Biochemist: Which surface of the target does the binder cover?

Structural biologist: The target is YhbS, a predicted N-acetyltransferase from Streptococcus. The binder, a nanobody, lies across its N-terminal strand, the loop that follows and a neighbouring helix. The structures, and whether binding rises or falls, come from computation, with no measurement to confirm them.

Biochemist: The target sequence is: MIRKIRLSDATELHKLNRDCLGYDVPLSLTQNQLEKLMADPHHHFLVAEVDGRVIGYLHAQLYETLYFEPLWNLMALAVSADFQRQGIASDLMVACEALARQAKVAGIRVNSGISRGGAHAFYQKMGYEIRPDQKRFLKRFNDGDDRV

The starting nanobody, numbered sequentially along its chain, is: EVQLVESGGGLVQAGGSLRLFCAASGFTFPGPLIAWLRQAPGKRREWVAYIYGDIIKDYADSVRDRFTISRDNAKNTVSLQMNSLKPEDTAIYFCAANENTNLSYSDDPDSYDHWGQGTQVTVSS

Predicted complex (target, then binder):
Amino acid sequence: MIRKIRLSDATELHKLNRDCLGYDVPLSLTQNQLEKLMADPHHHFLVAEVDGRVIGYLHAQLYETLYFEPLWNLMALAVSADFQRQGIASDLMVACEALARQAKVAGIRVNSGISRGGAHAFYQKMGYEIRPDQKRFLKRFNDGDDRV
Amino acid sequence: EVQLVESGGGLVQAGGSLRLFCAASGFTFPGPLIAWLRQAPGKRREWVAYIYGDIIKDYADSVRDRFTISRDNAKNTVSLQMNSLKPEDTAIYFCAANENTNLSYSDDPDSYDHWGQGTQVTVSS
């Protein structure tokens, strides 16, 4: 089942971020960000639930520039290892694409780490085009984390 | 314009099952967010379940393991299968739509801008 996100999902989403995406951060960071972003109309979340368990999620945000039509940017897609190969990631993406079309954005963009070959194959199967490689630069002003 | 017509209400014994139908028209797929809500005697309307397209759906905690919302796109119908019915499920059941498809307000009865006439469900003990 795919549903809207709830603030009470934060604990399970924190586990998915750690276990599936490799983000080891304090739970309080996840809780505070979720509360903030749920109130922001430019952020969109979908949760996959099986037998009352949160087993996957998707996060997208509005991505606007001065040089192309608005898109959604896929910030996260995670599915529990125990539930992979059951079409859950595909269902989350299809649901996201339906919402993006309803919002009348021109498409969805995603950046995926260069070493994530399985994720790359998944996005290509879903009809996403590979774009030229880019360098990613970061300057920290404190001990903050990197963004997805 | 969005139009909603409910059917399938009736009298059923506790522990029984009933299936409600909402004929939904005036849009093309995926259309609006469509929901079932209910109003028991002397109580406020409460959200029961919603569906957007045929895949995004959720349920109120009181019905989560007993009710199933589904959509038949060929017939433009949304249905609510209600199993293990309890006397507390006695209410007028409404099909409603939210044209803005805003998932953030999907469990708020006041967010729905189109309503059917309602269908009575009575669960006897």

What holds them together?

Structural biologist: In CDR2, K57 pairs backbone to backbone with target I2, while Y52, I55 and I56 rest on the helix around target A95 and L99. Target K4 meets the nanobody's Y50 and, from CDR3, L103, S104 and D107.

Biochemist: The first candidate has I55L and I56L. What happens?

Structural biologist: Computed binding goes down. Originally I55 touches target I2, D91 and A95, and I56 touches target A95 and L99. The edited nanobody cannot be placed reliably, so there are no new contacts to explain the drop.

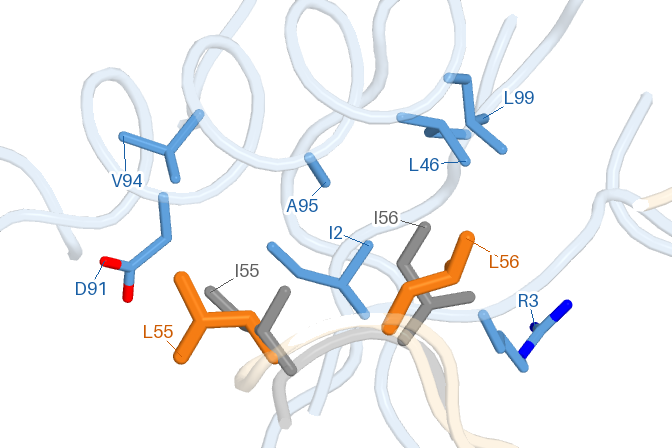
Edits I55L and I56L near target I2, A95 and L99, with old side chains gray, new ones orange and target residues blue. Each close-up shows one of several predicted models, with close polar atoms joined by dashes; some don't hold up in repeat predictions, and the text doesn't count them.

Biochemist: What about P30A, I55L and I56V?

Structural biologist: Predicted affinity is lower than at the start. P30, in CDR1, has no stable contact to lose, while the other edits alter the same pair against the helix. Again the binding position is uncertain, and no single edit can be blamed.

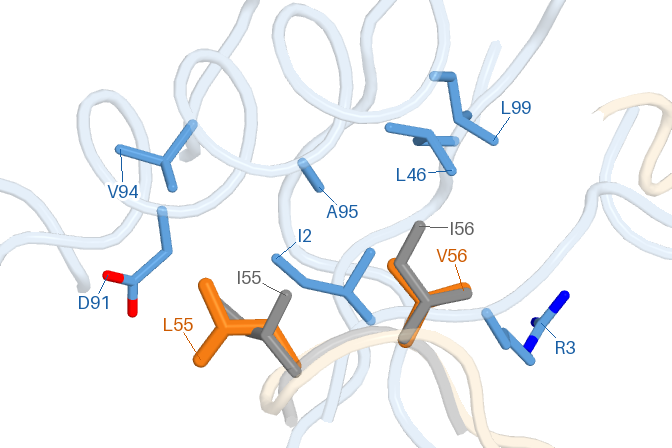
Edits I55L and I56V beside target D91, A95 and L99.

Biochemist: And I55M with T101L?

Structural biologist: Computed binding goes down, so the start remains the best design so far. T101, in CDR3, originally leans on target Q102. Both replacements are longer and hydrophobic, but where they would sit is unresolved.

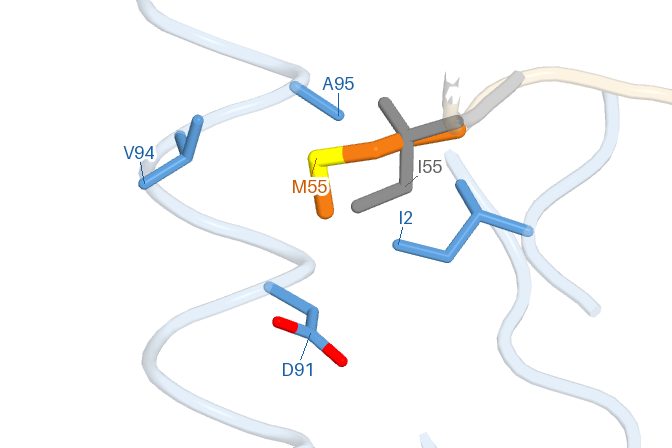
Edit I55M near target I2, D91 and A95.

Biochemist: What does Y52F do alone?

Structural biologist: Predicted affinity is higher, and the edit is kept. Tyrosine touches target L99, whereas phenylalanine covers A98 and Q102 as well. Without its hydroxyl, the ring probably settles better on this largely nonpolar patch. CDR1's P30 and G31 also gain contacts with target Q102, although framework R64 loses its salt bridge to target E49.

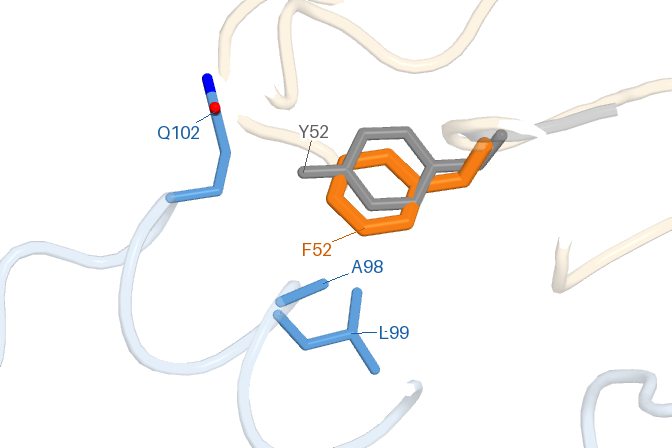
Edit Y52F beside target A98, L99 and Q102.

Biochemist: On that background, how do I55L and S104L fare?

Structural biologist: Computed binding goes up, and both carry forward. I55 by now touches only target A95, while leucine spans D91, V94 and A95. S104 only grazes target K4 and M38, but L104 rests against M38 and makes a backbone hydrogen bond with K4. Both plausibly bury more nonpolar surface, though their shares cannot be separated.

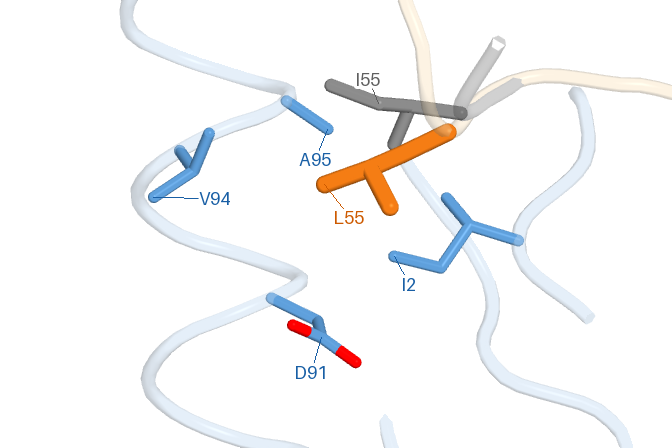
Edit I55L with target D91, V94 and A95.

Biochemist: Next, F29L, T101V and D113Q?

Structural biologist: Predicted affinity is lower than for the best design so far. V101 touches target Q102 as threonine does, and nanobody positions 29 and 113 have no lasting contact before or after. L104 loses its hydrogen bond with target K4, which may contribute.

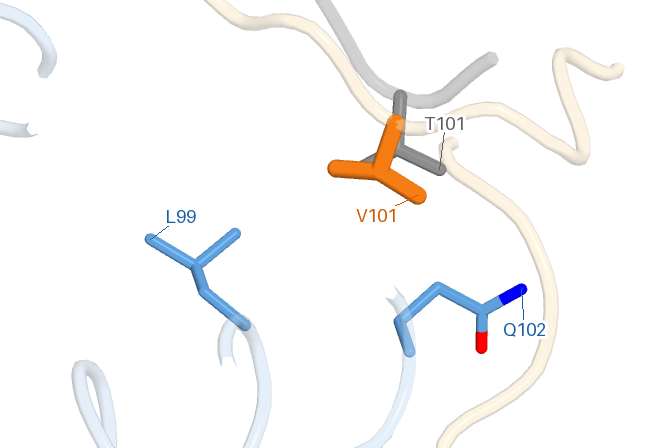
Edit T101V near target L99 and Q102.

Biochemist: What comes of F52R with D107G?

Structural biologist: Computed binding goes down sharply. Arginine puts a charge where the ring covers target A98, L99 and Q102, and glycine removes the carboxylate that pairs with target K4. Either could be costly, but that is inferred from the old contacts, since no dependable arrangement emerges for this candidate.

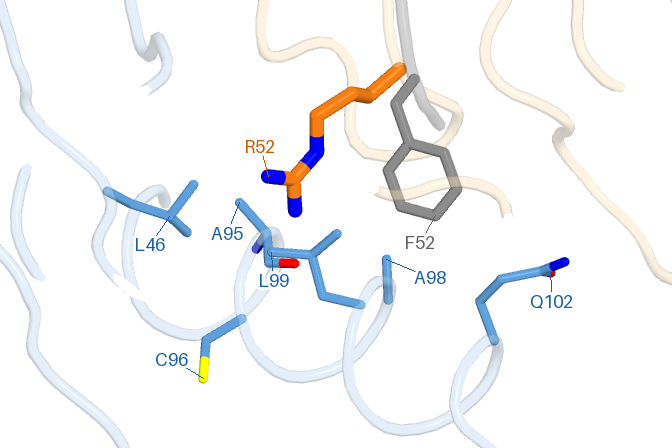
Edit F52R, laid onto the earlier design's pose, near target A98, L99 and Q102.

Biochemist: How about F29L and K57R?

Structural biologist: Predicted affinity is about the same, so neither is kept. L29 makes no steady contact, and R57, like lysine, lies against target M1 and pairs with the backbone of target I2.

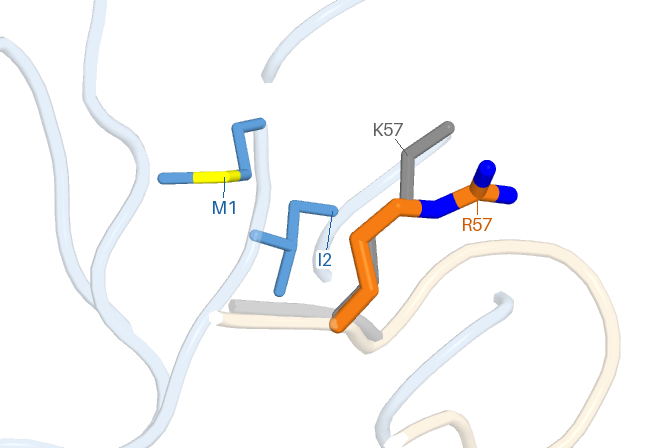
Edit K57R beside target M1 and I2.

Biochemist: And D113E by itself?

Structural biologist: Computed binding is essentially unchanged, and the candidate is set aside. Neither acidic side chain engages the target from this CDR3 position. T101 loses its contact with target Q102, at no apparent cost.

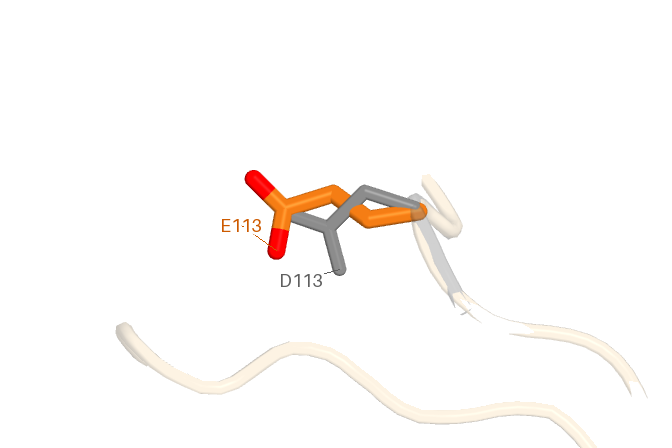
Edit D113E, with no target residue close enough to draw.

Biochemist: What happens with L55K and L103V?

Structural biologist: Predicted affinity is much lower. K55 forms a salt bridge with target D91 but gives up leucine's packing along the helix. V103 trades contact with target L99 for a backbone hydrogen bond with target K4, which loses its hydrogen bond to the nanobody's L104 and its salt bridge to D107. The new polar contacts apparently cannot repay those losses.

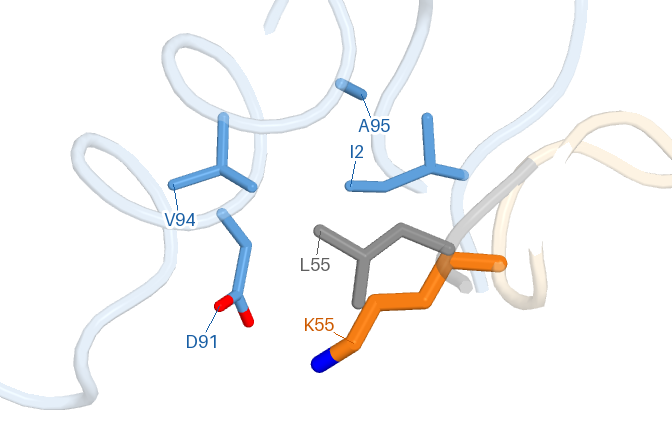
Edit L55K near target D91, V94 and A95.

Biochemist: And T101V, Y105K and D113E together?

Structural biologist: Computed binding goes up, making this the best design so far. The contacts do not readily explain it. V101 still touches target Q102, and nanobody positions 105 and 113 still lack stable contacts. D107 gains packing against target K4, while P30 and L103 lose contact with target A98 and L99, respectively. D113E is neutral alone and T101V also appears in a losing candidate, but nothing isolates Y105K.

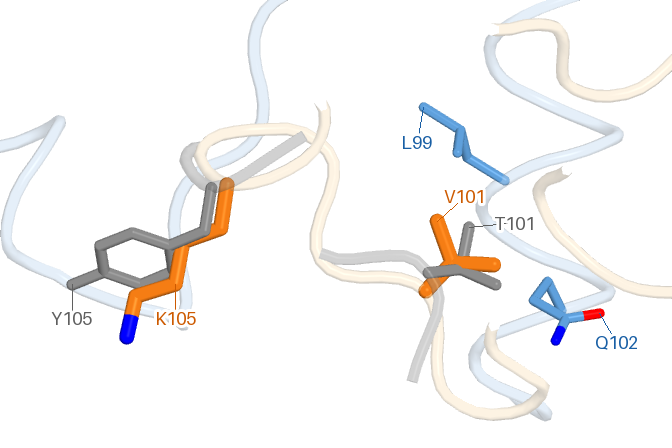
Edits T101V and Y105K, with target L99 and Q102.

Biochemist: From there, what do Y50D and F52H do?

Structural biologist: Computed binding goes down a long way. Y50 lies against target K4 and hydrogen-bonds to its backbone, whereas the short aspartate hardly reaches it. H52 keeps target A98 and L99 but loses Q102. The nanobody's L103, L104 and D107 also lose contacts with target K4, and new ones from D58 and S106 seem not to compensate.

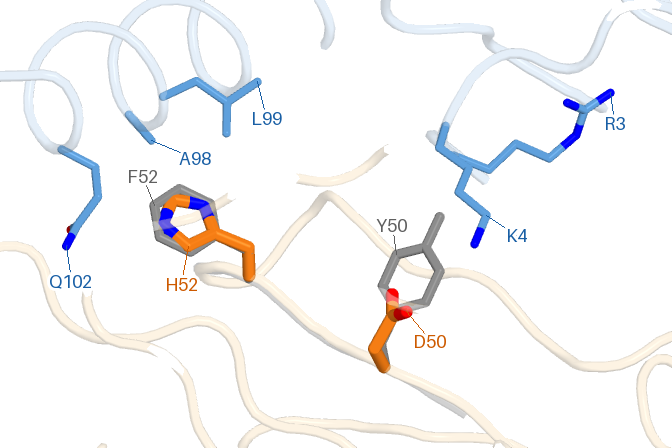
Edits Y50D and F52H near target K4, A98, L99 and Q102.

Biochemist: What about F52Y, L55I and S106G?

Structural biologist: This candidate's predicted affinity is lower. Y52 keeps the ring's contacts, but I55 retreats to target A95 alone. G106 loses serine's faint touch on target K4, and L103 and D107 stop packing there too. Reduced coverage of both sites is a plausible cause.

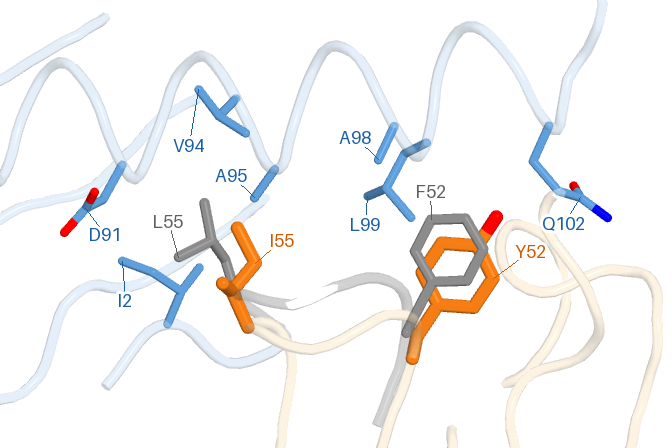
Edits F52Y and L55I along target V94, A95, A98 and L99.

Biochemist: And K57R on its own?

Structural biologist: Computed binding holds about level, so lysine stays. The contacts with target M1 and I2 persist, as one might expect when the hydrogen bond involves only backbone atoms.

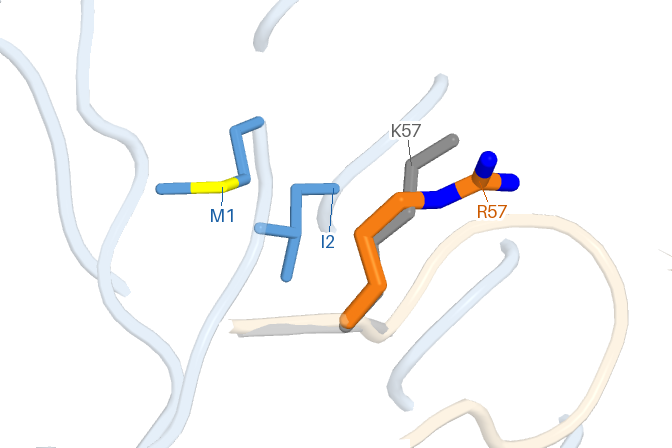
Edit K57R with target M1 and I2.

Biochemist: How does I56V with D58S compare?

Structural biologist: Predicted affinity is lower. I56 touches target L46, A95 and L99, while the smaller valine keeps only L46. Serine gives up D58's packing on target R3 and salt bridge with target R6, and Y50 loses its hold on target K4. Removing a like charge near target E49 apparently does not offset all this.

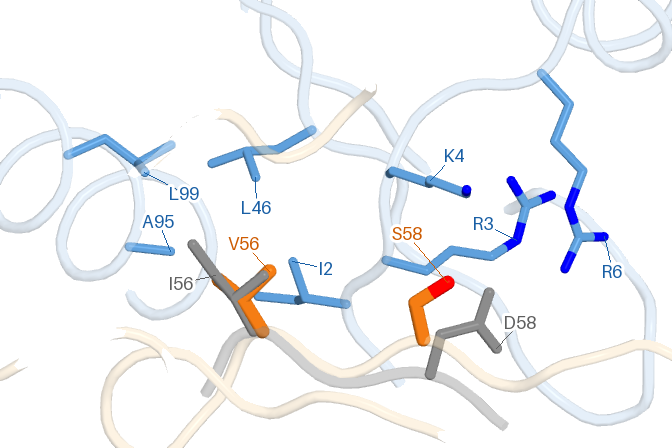
Edits I56V and D58S among target R3, R6, L46, A95 and L99.

Biochemist: Which design is best overall?

Structural biologist: The one carrying Y52F, I55L, T101V, S104L, Y105K and D113E. Its predicted affinity is much higher than the start's, though the modelled interface is only moderately certain.

Its sequence is: EVQLVESGGGLVQAGGSLRLFCAASGFTFPGPLIAWLRQAPGKRREWVAYIFGDLIKDYADSVRDRFTISRDNAKNTVSLQMNSLKPEDTAIYFCAANENVNLLKSDDPDSYEHWGQGTQVTVSS

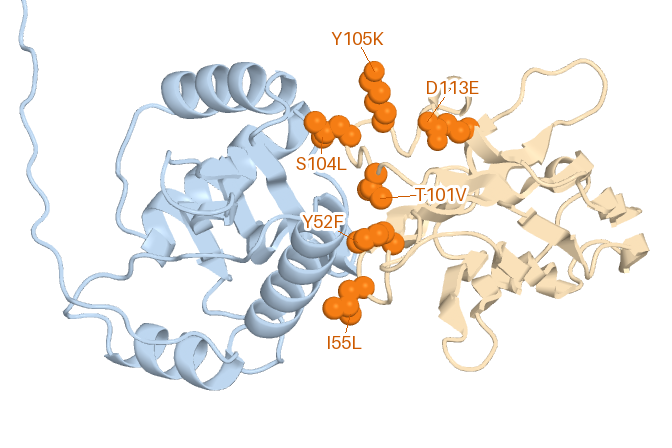
The whole final complex, with the target pale blue, the nanobody pale orange and the edited side chains as orange spheres.

Biochemist: So what does this target want from a binder?

Structural biologist: The predictions favor hydrophobic CDR2 side chains against the target helix: phenylalanine at 52, leucine at 55 and isoleucine at 56. Only Y52F shows its benefit in isolation. They also favor surrounding target K4 with tyrosine at 50, leucines at 103 and 104, and aspartate at 107, with L104 reaching target M38 too. Aspartate at 58 pairs with target R6, while nanobody position 57 accepts lysine or arginine.

Candidates that put a charge at 52 or 55, or shorten the side chains at 50, 56, 58, 103 or 107, all have lower predicted affinity. Those edits come in combinations, so each is a suspect rather than a proven cause. Above all, the predictions argue against giving up helix packing or the grip on target K4 in exchange for a new polar contact.